Interviewer: The target is a UrcA family protein from an Alphaproteobacteria bacterium: MSRQLTLQATLILFLSAGPSAACDPEEMINELRAQCRDAITSAVTLIEPLKPALAAPDRNTVESKIKEATELCNSDKYSDGYTVTAKLARFIGHLEARSGIAPQL

The starting antibody Fv, numbered sequentially along each chain: VH: QVQLVQSGGGVVQPRRSLRLSCAASGFTLRDYSMHWVRQAPGKGLEWVAVISASGRYIYYADSVKGRFTVSRDNSKNTLYLQMNSLRAEDTSVYYCARLQFFDPSGGSFDLYLDTWGQGTLVTVSS VL: QPVLTQPPSASGSPGQRVTISCSGSSSNIGSAGVNWYQQLPGTAPKLLIYSNDERPSGVPDRFSGSKSGTSASLAISGLQSEDEAVYYCAARDSSKYSVWVFGGGTKLTVL

The predicted pose of the binder on its target:
């Protein structure tokens, strides 16, 4: 997840160059936003089983990073949004390991 | 003024096909994961399918897998449910619904269906 | 798929308080937020409560939700005739990806 966010932005630009338009910038921006938001949805899904036992400092960190990533994706800062989401996913992995909850793959 | 307006229902014979439409207004459909939920006459709600915002993640309930296809047309801001090989047990009101995970006024992050279409009746009978 | 368990009916007089229960398992209510939907006759479900106890804008504060372990409850205080509807609980089920599970619905009658 984390490494792929930066590469996906580059790969999407190549893949979105369709025959009907010479690289429509608005469609590329919309695609990047949608993928940025998909990444956040995936992170929220990974948090669900952790939430009942999540200590307040860790819960506050998770909520703060979801909010930060969401604002970045919505303000067209997709690379930054991906980076925050990737770091959050790594943090969630540490929480899973400490809590004895099997990682969702 | 977030709205989902549905169309395309009707009465069809078994093993035929039907396509439902769900037009979004007040928001960009592509920014959200979208769900289909159905309700058989006199029964409760049953989850049917989801398509993620990017369209890269699409999942179906076992009862419809291989027969139903979710898609969308971003230029029309419209979600579709293609229903093939219809069976009597598919008779239901079909709802489209928008997945939300963040409420700036709320204190927590969770997944919920915040906006529903008005529903479209599909009747499968011989 | 597991179905959340609700009583099939409930009733109360105007001004009274009514509670509607919802029972699930560790794979759904025990690990995910509980949502409540109001379905008035002939209409689509409307989100009433999300994340166990949060109200969307426009939902009166006489509607409240709670969760304990694998059970959830919707409370309606100051019952009004327009509250007559079917109420559904819902949660995601962690045993199946991207699956919503719903209760069977509780038909509330205002006497």
């Amino acid at each position: 997840m984390s490494r792929q966010l930066t590469l996906q932005a580059t790969l999407i630009l190549f893949l979105s160059a369709g025959p009907s338009a010479a690289c429509d910038p608005e469609e590329m921006i919309n695609e990047l936003r949608a993928q940025c938001r998909d990444a956040i949805t995936s992170a929220v899904t990974l948090i669900e089983p952790l939430k009942p036992a999540l200590a307040a400092p860790d819960r506050n960190t998770v909520e703060s990073k979801i909010k930060e990533a969401t604002e970045l994706c919505n303000s067209d800062k997709y690379s930054d949004g991906y980076t925050v989401t990737a770091k959050l996913a790594r943090f969630i992995g540490h929480l899973e390991a400490r809590s004895g909850i099997a990682p969702q793959l | 003024q977030v709205q989902l307006v549905q169309s395309g229902g009707g009465v069809v014979q078994p093993r035929r096909s039907l396509r439902l439409s769900c037009a979004a207004s007040g928001f960009t459909l592509r920014d959200y994961s979208m769900h289909w939920v159905r309700q058989a006459p006199g029964k409760g709600l049953e989850w049917v399918a989801v398509i993620s915002a990017s369209g890269r993640y699409i999942y179906y309930a076992d009862s419809v897998k291989g027969r139903f296809t979710v898609s969308r047309d971003n230029s029309k801001n419209t979600l579709y449910l293609q229903m093939n090989s219809l069976r009597a047990e598919d008779t239901s009101v079909y709802y489209c619904a928008r997945l939300q995970f963040f409420d700036p006024s709320g204190g927590s992050f969770d997944l919920y269906l915040d906006t529903w279409g008005q529903g479209t009746l599909v009747t499968v009978s011989s | 798929q597991p179905v959340l368990t609700q009583p099939p009916s409930a009733s109360g007089s105007p001004g009274q308080r009514v509670t509607i229960s919802c029972s699930g398992s560790s794979s759904n209510i025990g690990s995910a937020g509980v949502n409540w939907y109001q379905q008035l006759p002939g209409t689509a479900p409307k989100l009433l409560i999300y994340s166990n106890d949060e109200r969307p804008s426009g939902v009166p504060d006489r509607f409240s939700g709670s969760k304990s372990g694998t059970s959830a409850s919707l409370a309606i205080s100051g019952l009004q005739s327009e509250d007559e509807a079917v109420y559904y609980c819902a949660a995601r089920d962690s045993s199946k990806y991207s699956v919503w599970v719903f209760g069977g619905g509780t038909k509330l009658t205002v006497l």

Where do they meet?

Designer: Mainly on the target's helices, around Asn30 to Lys51 and Glu63 to Thr70. Every structure and outcome here is computed, not measured.

Interviewer: Take heavy-chain phenylalanine in place of Tyr57 and isoleucine in place of Gly107. Stronger, weaker or unchanged?

Designer: Weaker, by prediction. The original residues only graze target Asp38 and Glu63, respectively. Greasier side chains may suit those acidic neighbours poorly, but the variant has no reliable pose to show it.

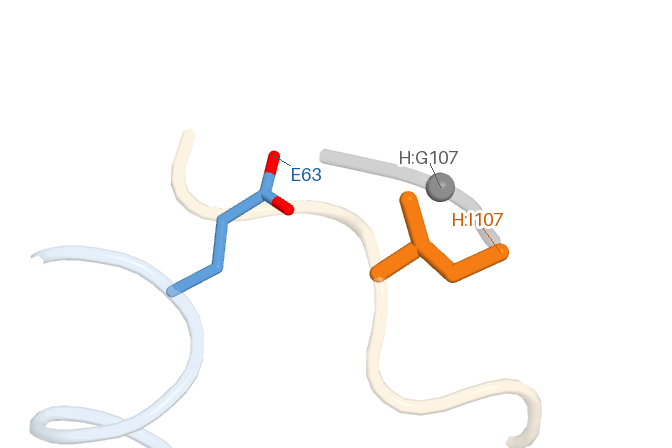
Heavy-chain isoleucine in place of Gly107 near target Glu63, with the old side chain gray, the new orange and target residues blue. Here and below, any dashes link polar atoms that lie close in one sampled model; the discussion ignores those that don't recur across predictions.

Interviewer: Is light-chain lysine in place of Arg92 favourable?

Designer: No, it is predicted to be highly unfavourable. Arg92 lies against target Glu48 and forms a salt bridge with it. Lysine keeps the charge, yet no convincing pose emerges, so charge alone seems insufficient.

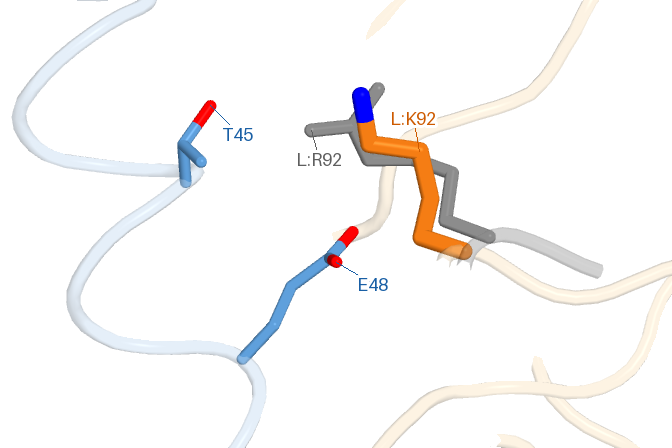
Light-chain lysine in place of Arg92, with target Thr45 and Glu48.

Interviewer: Should I worry about light-chain phenylalanine in place of Arg92 with serine in place of Tyr97?

Designer: Yes, predicted binding worsens sharply. Phenylalanine cannot pair with target Glu48, while Tyr97 has no lasting target contact to lose. The pose is uncertain, and either swap could be responsible.

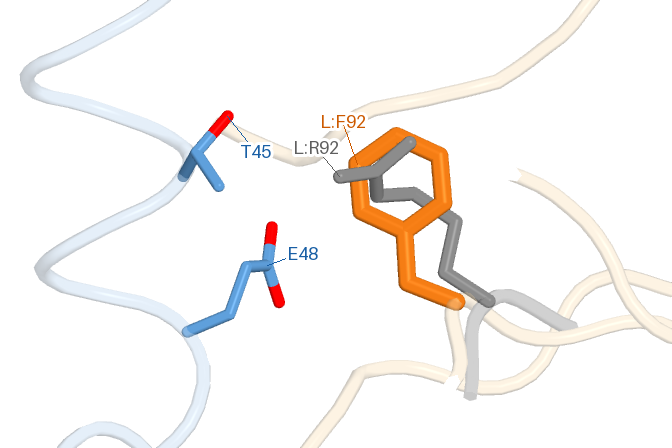
Light-chain phenylalanine in place of Arg92, with target Thr45 and Glu48.

Interviewer: How would you class heavy-chain leucine in place of Arg30 with aspartate in place of Gly107?

Designer: A stronger predicted binder, and it becomes the parent. Arg30's salt bridges to target Glu27 and Glu31 give way to leucine resting on Asn30 and Ala34. Asp107 still only brushes target Glu63. Heavy-chain Phe101 gains target Ile66, and heavy-chain Leu111 gains target Thr45. Closer packing may outweigh the lost bridges, though neither swap is isolated.

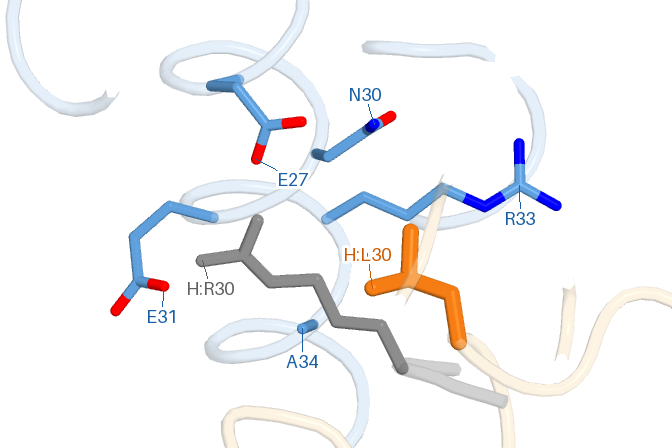
Heavy-chain leucine in place of Arg30, with target Glu27, Asn30, Glu31, Arg33 and Ala34.

Interviewer: Does it help to have heavy-chain glutamate in place of Asp107 and glycine in place of Leu111?

Designer: No, predicted binding is much poorer. Asp107 hardly meets the target, but Leu111 covers target Val44 and Thr45, and glycine has no side chain to do that. This is a plausible cause, with no dependable pose to confirm it.

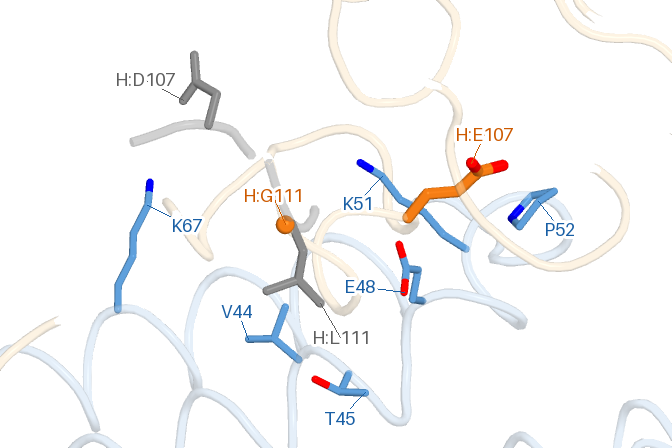
Heavy-chain glycine in place of Leu111 and glutamate in place of Asp107, overlaid on the parent's pose near target Val44, Thr45, Glu48, Lys51 and Lys67.

Interviewer: Could heavy-chain tyrosine in place of Arg56 and aspartate in place of Phe109 wreck binding?

Designer: Yes, a steep decline is predicted. Arg56 bridges to target Glu31, and Phe109 nestles among target Ile47, Lys51, Arg59, Val62, Glu63 and Ile66. The variant has no trustworthy pose, perhaps because it both drops an ion pair and puts charge against hydrophobic residues.

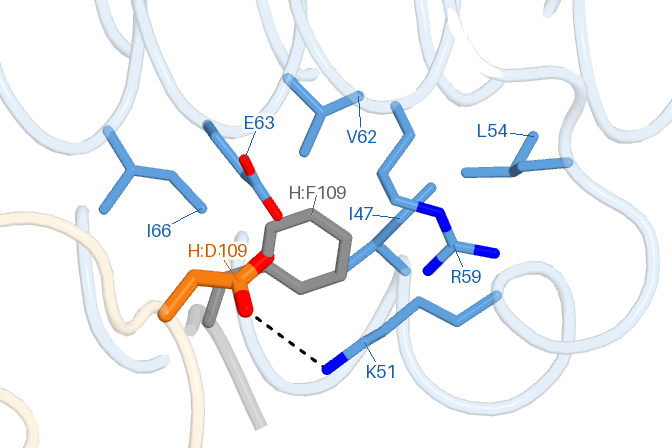
Heavy-chain aspartate in place of Phe109, with target Ile47, Lys51, Arg59, Val62, Glu63 and Ile66.

Interviewer: Stronger, weaker or unchanged with heavy-chain methionine in place of Phe109 and light-chain proline in place of Arg92?

Designer: Far weaker, as modelled. Methionine is hydrophobic but lacks the ring that sits in that patch. Proline gives up the bridge to target Glu48 and constrains the backbone. Either might explain why no clear pose appears.

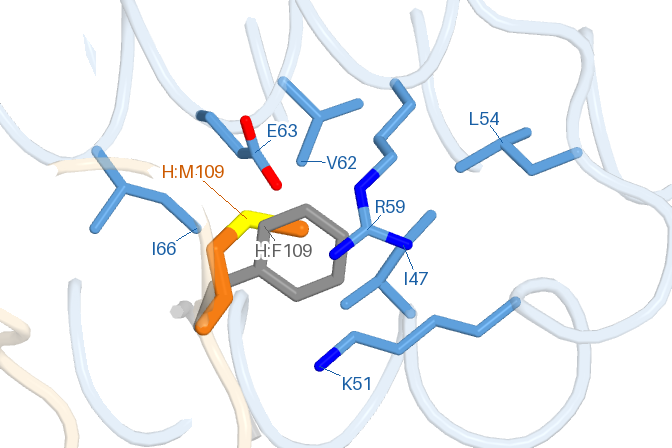
Heavy-chain methionine in place of Phe109, with target Ile47, Lys51, Arg59, Val62, Glu63 and Ile66.

Interviewer: Are heavy-chain glutamine in place of Tyr57 and isoleucine in place of Phe101 favourable together?

Designer: Yes, predicted binding improves, making this the parent. Tyr57 leans on target Asp38, whereas glutamine just reaches Ser42. Phe101 presses on target Ile40, Thr41, Val44 and Ile66, whereas isoleucine skims Arg37, Ile40 and Thr41. These lighter contacts don't explain the gain.

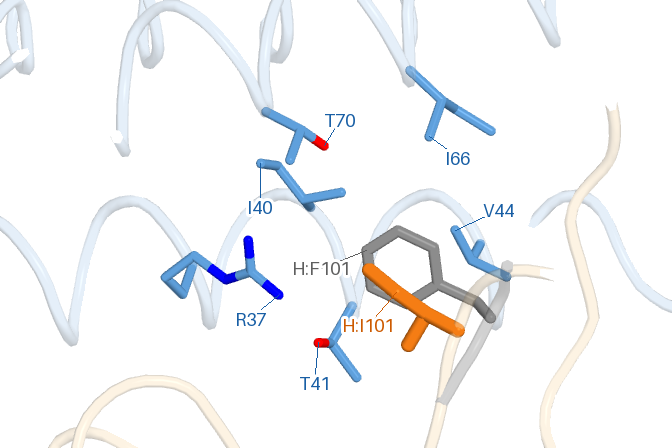
Heavy-chain isoleucine in place of Phe101, with target Arg37, Ile40, Thr41, Val44, Ile66 and Thr70.

Interviewer: Is heavy-chain valine in place of Leu111 a concern?

Designer: No, predicted binding holds about level, so the parent stays. The shorter side chain trades target Val44 and Thr45 for Glu48, while heavy-chain Ile101 and Phe109 take over Val44. Light-chain Gly33 gains a backbone hydrogen bond and heavy-chain Asp31 loses one. The shifts appear to cancel.

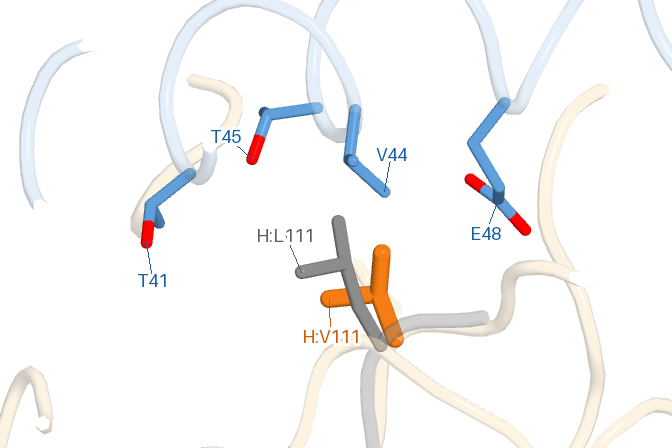
Heavy-chain valine in place of Leu111, with target Thr41, Val44, Thr45 and Glu48.

Interviewer: Where would you put tyrosine in place of both heavy-chain Asp107 and light-chain Arg92?

Designer: Under no real predicted change, leaving the parent as it is. In this parent Asp107 bridges to target Lys67, and Arg92 to target Glu48. Both bridges go. Tyr107 grazes target Glu63, Tyr92 settles on target Thr45, and heavy-chain Leu111 picks up target Glu48. New packing may compensate, so neither bridge looks indispensable.

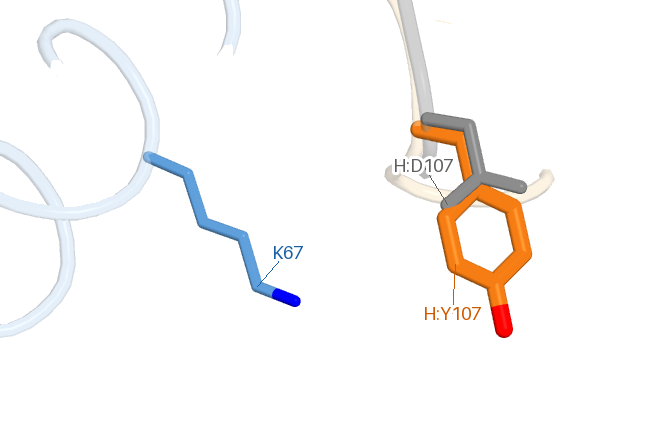
Heavy-chain tyrosine in place of Asp107, with target Lys67.

Interviewer: Is heavy-chain phenylalanine in place of Leu30 with light-chain tyrosine in place of Gly33 beneficial?

Designer: No, it is predicted to be much worse. Leucine touches target Asn30, Arg33 and Ala34, but phenylalanine keeps only Asn30. Where glycine brushes target Glu48, tyrosine lies on Lys51 and hydrogen-bonds to Arg59. Heavy-chain Leu111 also loses target Thr45. The added bulk may disturb the fit despite the new contacts.

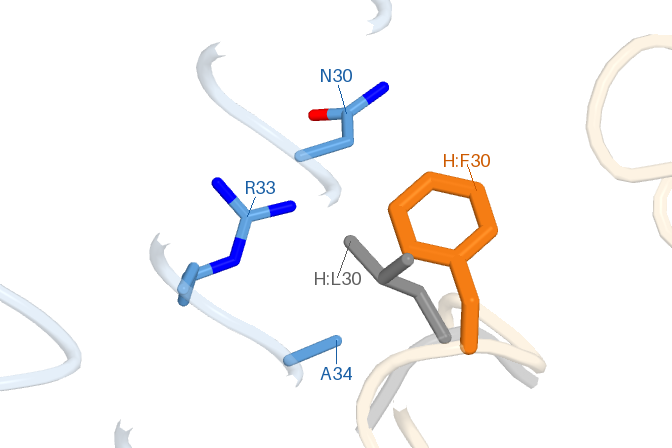
Heavy-chain phenylalanine in place of Leu30, with target Asn30, Arg33 and Ala34.

Interviewer: Should I be wary of heavy-chain lysine in place of Ala53 and leucine in place of Phe109?

Designer: Yes, predicted binding falls heavily, and the pose changes. Ala53 sits on target Ala34, its backbone bonded to Asp38, while lysine ends up at target Cys23 and Asp24. Leu109 leaves phenylalanine's patch for target Ile29. Lysine may be too large for the original spot, or leucine a poor substitute for the ring.

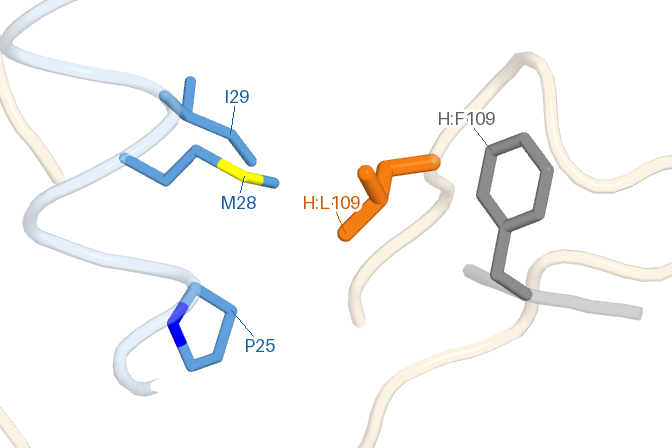
Heavy-chain leucine in place of Phe109, with the parent overlaid on the new pose near target Pro25, Met28 and Ile29.

Interviewer: Stronger, weaker or unchanged with heavy-chain aspartate in place of Ser52?

Designer: Weaker, in the prediction. Serine hydrogen-bonds to target Asp38, whereas aspartate puts a negative charge right beside it. Repulsion probably outweighs the contacts gained elsewhere.

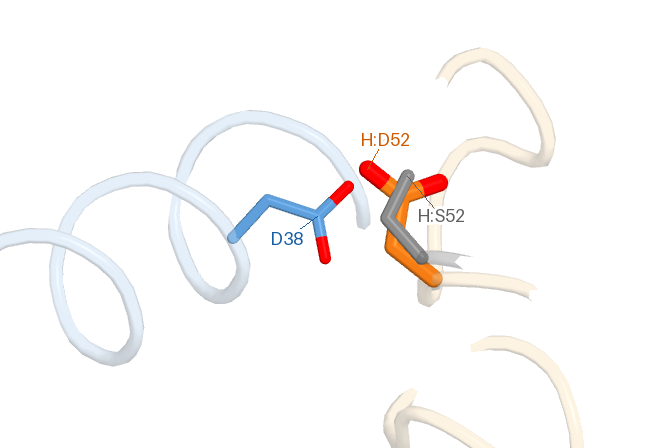
Heavy-chain aspartate in place of Ser52, with target Asp38.

Interviewer: Is heavy-chain tyrosine in place of Asp110 favourable?

Designer: Yes, it is predicted to bind better and becomes the parent. Aspartate bridges to target Lys51 but also sits near the like-charged Glu48. Tyrosine only lightly touches target Val44 and Lys51, so relief of repulsion may be the benefit. Heavy-chain Asp31 and Phe102 gain packing on target Arg37, and heavy-chain Phe109 trades packing on target Ile47, Lys51 and Val62 for Val44.

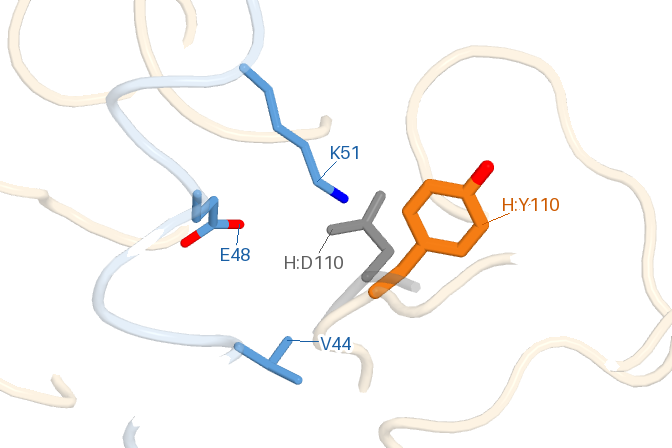
Heavy-chain tyrosine in place of Asp110, with target Val44, Glu48 and Lys51.

Interviewer: Which design is best overall?

Designer: That variant, carrying heavy-chain Leu30, Gln57, Ile101, Asp107 and Tyr110. Its modelled interface is confident, and its predicted binding far exceeds the start's.

Its sequence: VH: QVQLVQSGGGVVQPRRSLRLSCAASGFTLLDYSMHWVRQAPGKGLEWVAVISASGRQIYYADSVKGRFTVSRDNSKNTLYLQMNSLRAEDTSVYYCARLQIFDPSGDSFYLYLDTWGQGTLVTVSS VL: QPVLTQPPSASGSPGQRVTISCSGSSSNIGSAGVNWYQQLPGTAPKLLIYSNDERPSGVPDRFSGSKSGTSASLAISGLQSEDEAVYYCAARDSSKYSVWVFGGGTKLTVL

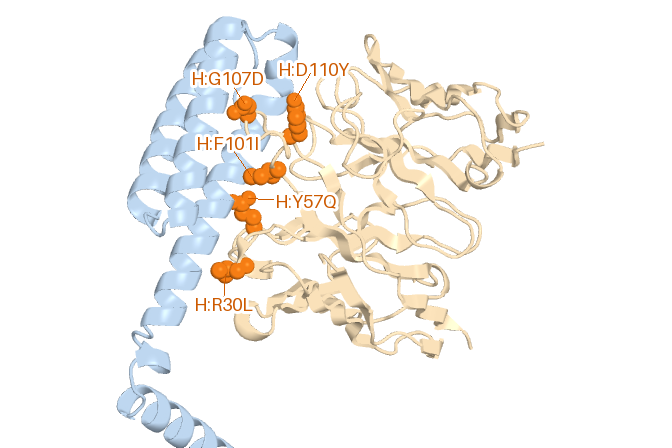
The final complex, with the target pale blue, the binder pale orange and side chains that differ from the start as orange spheres.

Interviewer: What does this target want from a binder?

Designer: The predictions favour small heavy-chain residues at 52 to 54, hydrogen-bonding to target Asp38. They favour hydrophobic heavy-chain packing: Leu30 by target Ala34, Ile101 on target Ile40, Phe109 on target Val44 and Ile66, and leucine or valine at 111.

Salt bridges surround that packing. Heavy-chain Asp31 pairs with target Arg33 and Arg37, heavy-chain Arg56 with target Glu31, heavy-chain Asp107 with target Lys67, and light-chain Arg92 with target Glu48, though tyrosines are tolerated together at the last two positions.

The predictions argue against acids beside target Asp38 or Glu48, and against lysine at light-chain 92. With less certainty, since those swaps come in pairs, they also discourage replacing heavy-chain Phe109, stripping heavy-chain 111 to glycine, or adding bulk at heavy-chain Leu30, heavy-chain Ala53 or light-chain Gly33.